Scientist: Which surface of the target does this nanobody cover?

Colleague: It covers several strands and the neighbouring loops of the UPF0102 protein DIS77_09290 from Rothia, where hydrophobic side chains lie among charged ones. The structures and binding changes we discuss are all computational predictions, not measurements.

Scientist: The target sequence is: MSRTLTDTTPTQVGRWGEDIALTILRCNSYAMLERNWRPHTEPGSEPIRGEIDLVMIDPEMNLVFVEVKTRSSELFGHPLEAISRDKSRKLRALAYAWSRSHDTQDYRSMRIDAVSICGKPQHFTFEHLTGVA

The starting nanobody is: QVQLVESGGGVVQPGRSLRLSCAASGFSLIDAISGWYRQAPGKQRELVASIFGNTGRTNYADSVKGRFTISRDNSKNTMYLQMNSLKPEDTAVYYCATRLLMNGREPGKRHWGQGTQVTVSS

In silico complex, binder last:
Amino acid sequence: MSRTLTDTTPTQVGRWGEDIALTILRCNSYAMLERNWRPHTEPGSEPIRGEIDLVMIDPEMNLVFVEVKTRSSELFGHPLEAISRDKSRKLRALAYAWSRSHDTQDYRSMRIDAVSICGKPQHFTFEHLTGVA
Amino acid sequence: QVQLVESGGGVVQPGRSLRLSCAASGFSLIDAISGWYRQAPGKQRELVASIFGNTGRTNYADSVKGRFTISRDNSKNTMYLQMNSLKPEDTAVYYCATRLLMNGREPGKRHWGQGTQVTVSS
């Protein structure tokens, strides 16, 4: 009888990774404002595609947009890959869209972070890079 | 169900002090980022001070640093703004506001009190 999550789909892998990222960040005194946020597209406007995985506040009251990358490989220890210029541009566009639809005066500053989680729920690596975009 | 009730506004002379209170119900201030905003006639509403419920970390507008202090009493679920050395330019309607930090799946909405008038004049 298998008790592992090795048979999970890519969507199921992504969900547990986001849950783990959220849990670890909250243990480090981050708080969540939004999860899986997608911008609303106004009629007649070009849609901004994609979503923000996590919108958080760090312990110093900075607004933090977190991109979570989850891999279900049995291999661990690979450094978090640099975010490509195209991905960085998209993340900044999404962060700007969020900021346009929300009052951000409460926060001291804004940044985009990346979290990489690799492995299985019982045995994984966690890396957190601040200010990646 | 979220309710914010401001009190403590009034008319005072320059250089005097006032303390505003914001009684919160329907949520705990520990689970929110909360603050005071103000709006003078013909101007946009602006942040005065905010407090992060999780850590107690505070943030202040430059125009009020050193004069105003935001604080809270978690046992009374009440937030305060101590306003010292008041100036005529502090004249405005002061609002308390909160954004619930998510403990579930839905994002928290920002909620506003009804406002309390502060007038600083000779």

Does changing the binder's Ile33 to Val and Arg57 to Lys damage the interface?

Colleague: Yes, predicted binding suffers. Ile33, in CDR1, rests against the target's Ile57, Met61, Asp106 and Tyr107, while Arg57, in CDR2, forms a salt bridge with target Glu60. Both replacements are conservative, but the mutant cannot be placed reliably, so neither can be singled out.

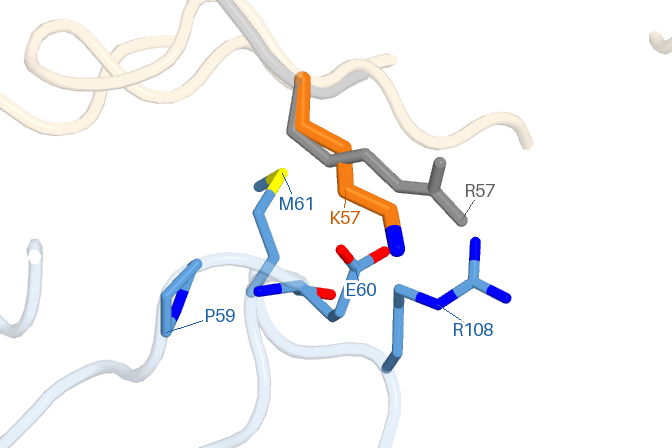
Arg57 to Lys, overlaid on the earlier pose near target Glu60 and Arg108, with the old side chain gray, the new orange and the target's residues blue. The close-ups each come from a single predicted structure, whose polar contacts are dashed; a bond that most other predictions lack is treated as absent in the text.

Scientist: Is the mutant with Ser50 to His and Arg110 to Tyr worse at binding than the start?

Colleague: Yes, it is predicted to be worse. Both original residues hold target Asp106: Ser50 in CDR2 hydrogen-bonds to its backbone, and Arg110 in CDR3 pairs with its charge. Two bulky rings may disrupt that arrangement, though the new pose is uncertain.

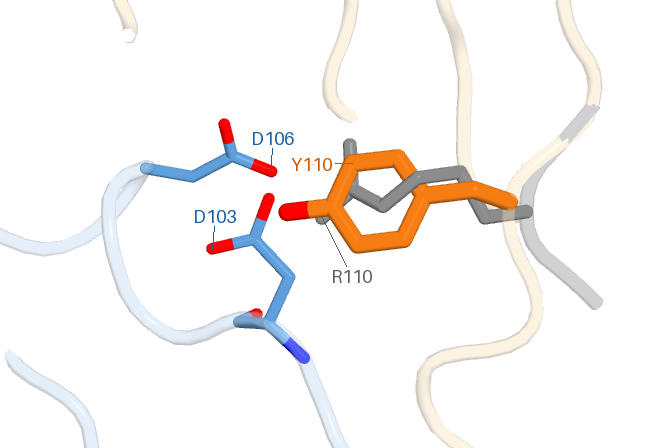
Arg110 to Tyr, overlaid on the earlier pose beside target Asp103 and Asp106.

Scientist: Where does Met102 to Ala land relative to the start?

Colleague: Above it in predicted binding, making it the best design so far. This CDR3 methionine only grazes target Arg26 and Met32, and alanine grazes just Met32. Binder Arg110 gains contact with target Asp103, while binder Ile33 loses target Met61. Shedding a long, little-used side chain may help the loop settle.

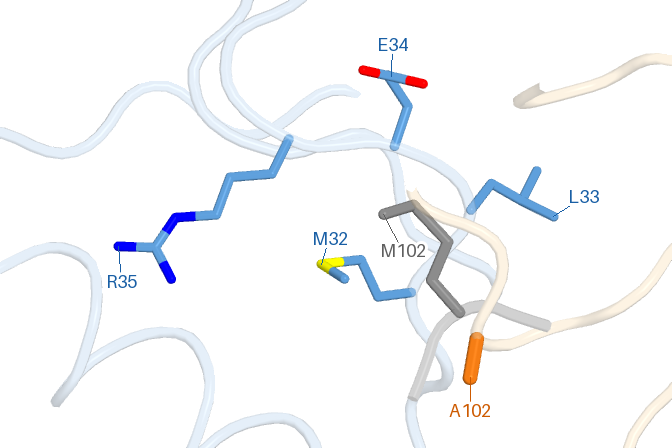
Met102 to Ala, with target Met32, Leu33, Glu34 and Arg35.

Scientist: Does adding Phe52 to Leu make a stronger binder?

Colleague: Yes, far stronger in the model, and it is carried forward. In CDR2, phenylalanine lies against target Ala31, Ile57, Pro59 and Met61, whereas leucine keeps only Ile57 and Met61. However, the binder's Ile33, Ser50 and Arg99 gain packing against target Met61, Asp106 and Leu33 respectively, although Arg99 loses polar contacts. The smaller hydrophobe may let its neighbours sit closer.

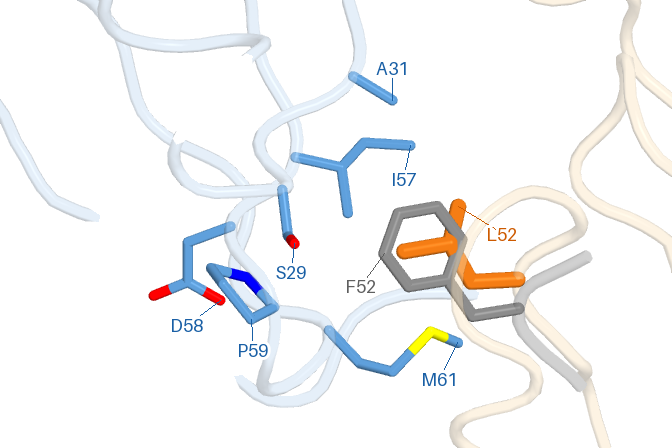
Phe52 to Leu, among target Ala31, Ile57, Pro59 and Met61.

Scientist: Can you tell me whether Ser50 to Glu harms the interface?

Colleague: Yes, binding is expected to suffer greatly. Serine sits against target Asp106 and bonds to its backbone. There is no dependable pose for glutamate, but it plausibly crowds that spot and brings two negative charges together.

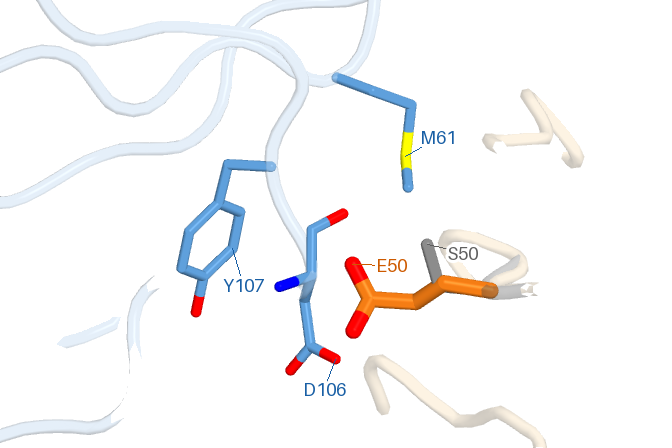
Ser50 to Glu, overlaid on the earlier pose near target Met61, Asp106 and Tyr107.

Scientist: Is Thr58 to Met with Gly104 to Tyr worse than the best design so far?

Colleague: Yes, computed binding is worse. In CDR2, Thr58 skims target Met61, while methionine makes a backbone hydrogen bond to target Arg108. In CDR3, Gly104 brushes target Met32 and Arg35, and tyrosine only Met32. Binder Ser50 also loses its packing on target Asp106. Giving up glycine's flexibility could be costly, but the substitutions cannot be separated.

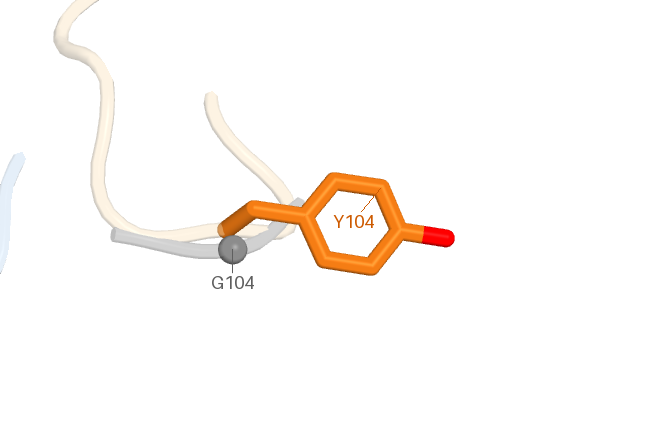
Gly104 to Tyr, with no target residue near enough to draw.

Scientist: Where does Arg99 to Ser with Pro107 to Leu land?

Colleague: Far below the best design so far, by prediction. These CDR3 residues lean on target Leu33 and Glu34, respectively. Serine lacks arginine's reach and leucine lacks proline's rigidity, so either might unseat the loop, but the mutant's placement is too uncertain to tell.

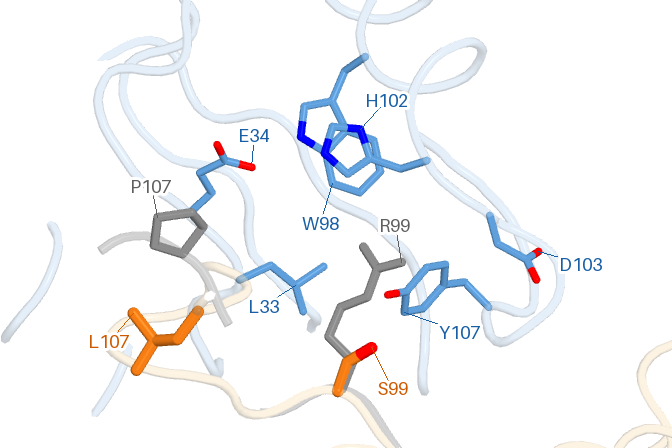
Arg99 to Ser and Pro107 to Leu, overlaid on the earlier pose near target Leu33, Glu34 and Tyr107.

Scientist: Is the Asn59 to Glu mutant a stronger binder?

Colleague: No, it is modelled as far weaker. Asn59, in CDR2, touches target Met61 and Arg108 and hydrogen-bonds to the backbone of target Asp106. Glutamate keeps the packing and gains a salt bridge with Arg108, but cannot donate that hydrogen bond. The binder's Leu47 also loses its backbone bond to target Gln105, and Ser50 its packing on Asp106. Fit along this target loop seems to outweigh an added charge pair.

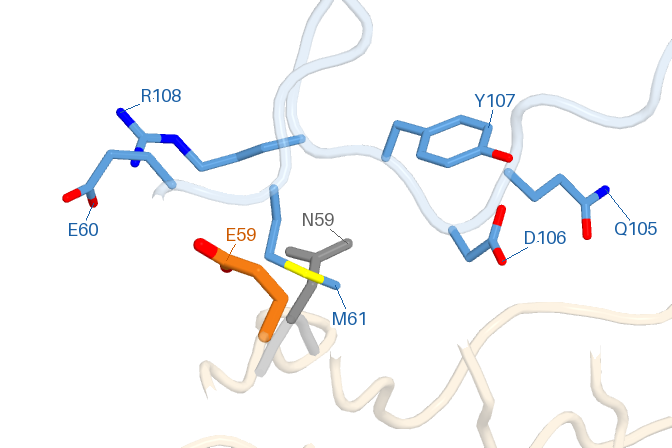
Asn59 to Glu, with target Met61, Gln105, Asp106 and Arg108.

Scientist: Do Leu52 to Ile and Arg57 to His together damage the interface?

Colleague: Yes, predicted binding falls sharply. Isoleucine keeps target Met61 but loses target Ile57. Histidine turns to target Ser29 and Pro59, abandoning Met61 and the Glu60 salt bridge, and binder Leu47 parts from target Gln105. Either substitution could be responsible.

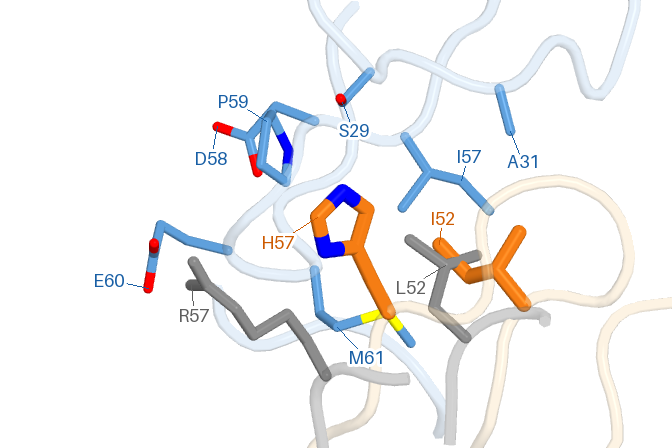
Leu52 to Ile and Arg57 to His, with target Ser29, Ile57, Pro59, Glu60 and Met61.

Scientist: Is Ile33 to Tyr worse at binding than the best design so far?

Colleague: Yes, much worse in the model. Tyrosine retains isoleucine's contacts with target Ile57, Met61 and Tyr107 and adds a hydrogen bond to the backbone of target Asp106. But binder Ser50 loses its hold on Asp106, and binder Asn54 its bond to target Ser29. The larger ring appears to displace its neighbours.

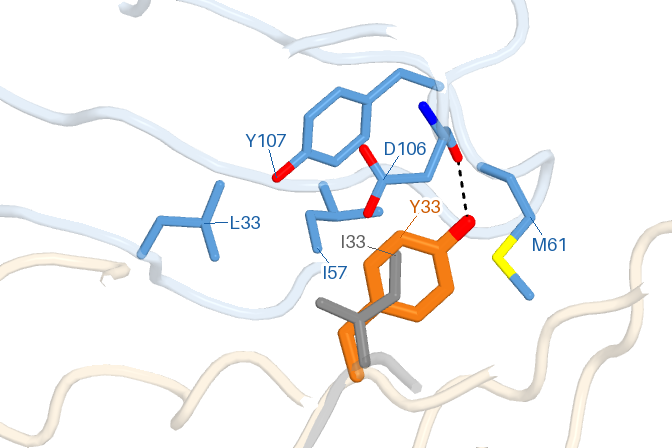
Ile33 to Tyr, among target Ile57, Met61, Asp106 and Tyr107.

Scientist: Where does Thr55 to Ser land?

Colleague: On par in predicted binding, so threonine stays. It only brushes target Ser29 and Pro59 from CDR2, and serine makes no lasting contact. Binder Asn54 loses its bond to Ser29 here too, which suggests that this bond matters little.

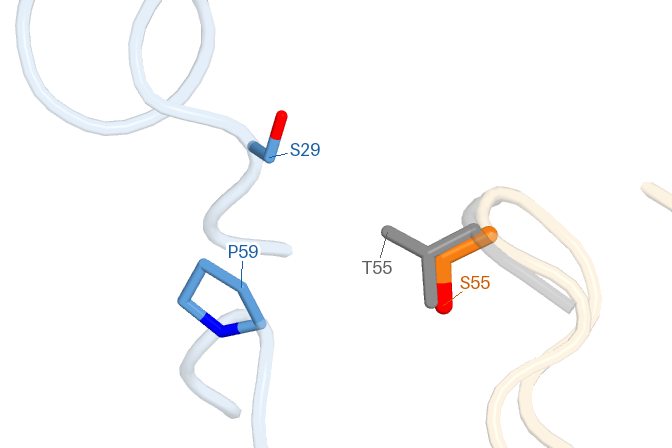
Thr55 to Ser, beside target Ser29 and Pro59.

Scientist: Does Arg57 to Gly give a stronger binder?

Colleague: No, it is computed to be weaker. Arginine's packing on target Glu60 and Met61 and its salt bridge give way to glancing contacts with Pro59 and Met61. The binder's Ile33 also loses target Ile57. Arginine probably contributes both charge and shape.

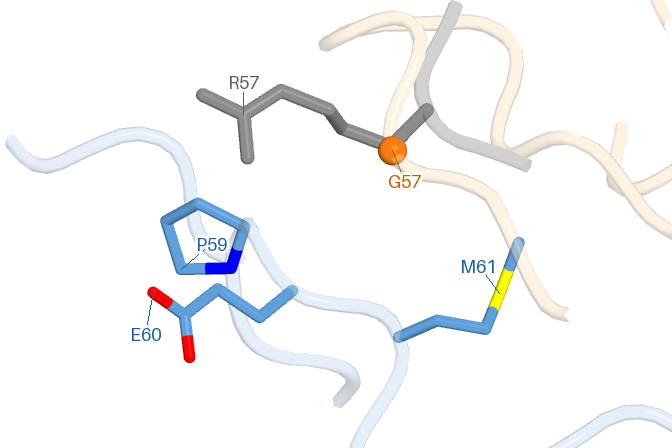
Arg57 to Gly, with target Pro59, Glu60 and Met61.

Scientist: Would Asn103 to Tyr hurt the interface?

Colleague: Yes, binding is expected to suffer. Either side chain at this CDR3 position scarcely reaches target Arg26 and Met32, so the contacts do not explain the loss.

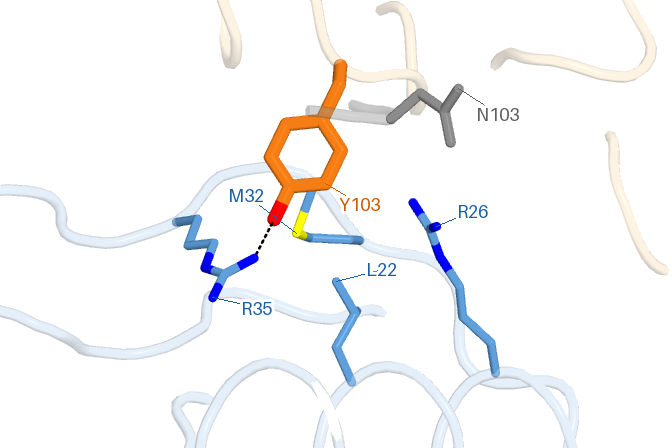
Asn103 to Tyr, near target Leu22, Arg26, Met32 and Arg35.

Scientist: Is Leu101 to Phe with Asn103 to Gln worse than the best design so far?

Colleague: No, it is predicted to be better, and both substitutions are kept. Phenylalanine rests on target Ala31 as leucine does, while Gln103 makes a backbone hydrogen bond to target Arg26, which asparagine hardly touches. Binder Gly108 pairs backbones with target Leu33, and binder Leu52 reaches target Pro59. CDR3 may lie better along the strand, though neither substitution alone can be credited. The binder's Ser50 loses packing on target Asp106 and Asn59 its bond there, so those contacts alone probably do not explain the result for Asn59 to Glu.

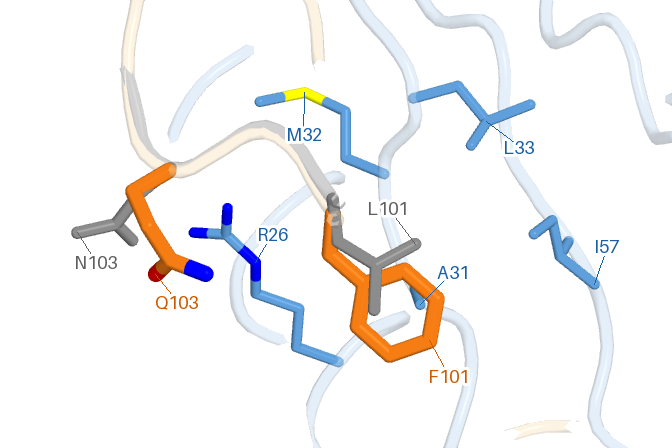
Leu101 to Phe and Asn103 to Gln, with target Arg26, Ala31, Met32 and Leu33.

Scientist: Where does Arg105 to Asp land relative to that design?

Colleague: About level in the model, so arginine stays. From CDR3 it lies against target Arg35 and hydrogen-bonds to target Asn36, but sits near the positive charges of target Arg15 and Arg35. Aspartate trades those contacts for a salt bridge with Arg15, and the gains and losses may cancel.

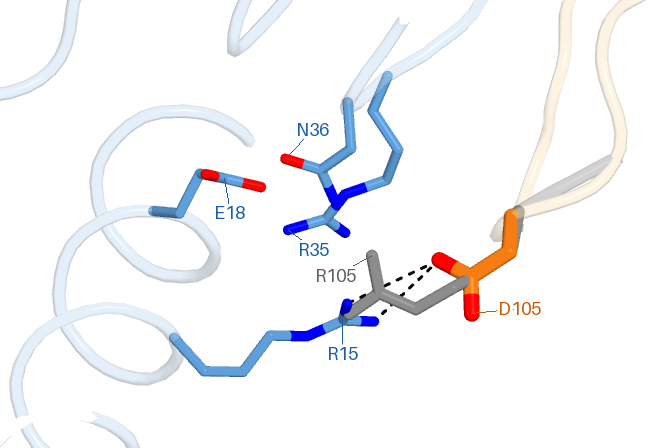
Arg105 to Asp, with target Arg15, Glu18, Arg35 and Asn36.

Scientist: Which design is best overall?

Colleague: The one combining Phe52 to Leu, Leu101 to Phe, Met102 to Ala and Asn103 to Gln. It is predicted to bind far better than the start, with a confidently modelled interface.

Its sequence is: QVQLVESGGGVVQPGRSLRLSCAASGFSLIDAISGWYRQAPGKQRELVASILGNTGRTNYADSVKGRFTISRDNSKNTMYLQMNSLKPEDTAVYYCATRLFAQGREPGKRHWGQGTQVTVSS

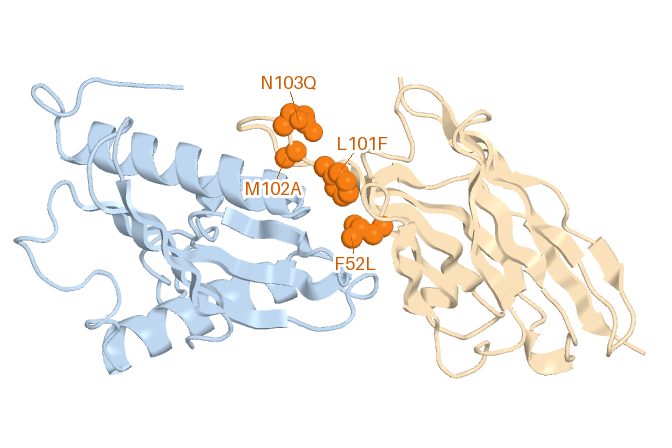
The whole final complex, with the target pale blue, the binder pale orange and the side chains that differ from the start as orange spheres.

Scientist: What does this target want from a binder?

Colleague: The predictions favor medium-sized hydrophobes, the binder's Ile33 and Leu52, over target Ile57 and Met61. Around them, they favor small, polar Ser50 at target Asp106, neutral Asn59 beside target Arg108, and long, positive Arg57 at target Glu60. In CDR3, they favor small Ala102 with Phe101 and Gln103, in a loop that makes backbone hydrogen bonds to target Arg26, Met32 and Leu33. The binder's Arg99, Pro107 and Arg110 look worth keeping, though that evidence comes only from paired substitutions.

Binder positions 55 and 105 tolerate serine and aspartate, respectively. The predictions argue against glutamate at 50 or 59, tyrosine at 33 or 103, and glycine at 57. A new salt bridge or hydrogen bond seems to offer little when the surrounding fit is disturbed.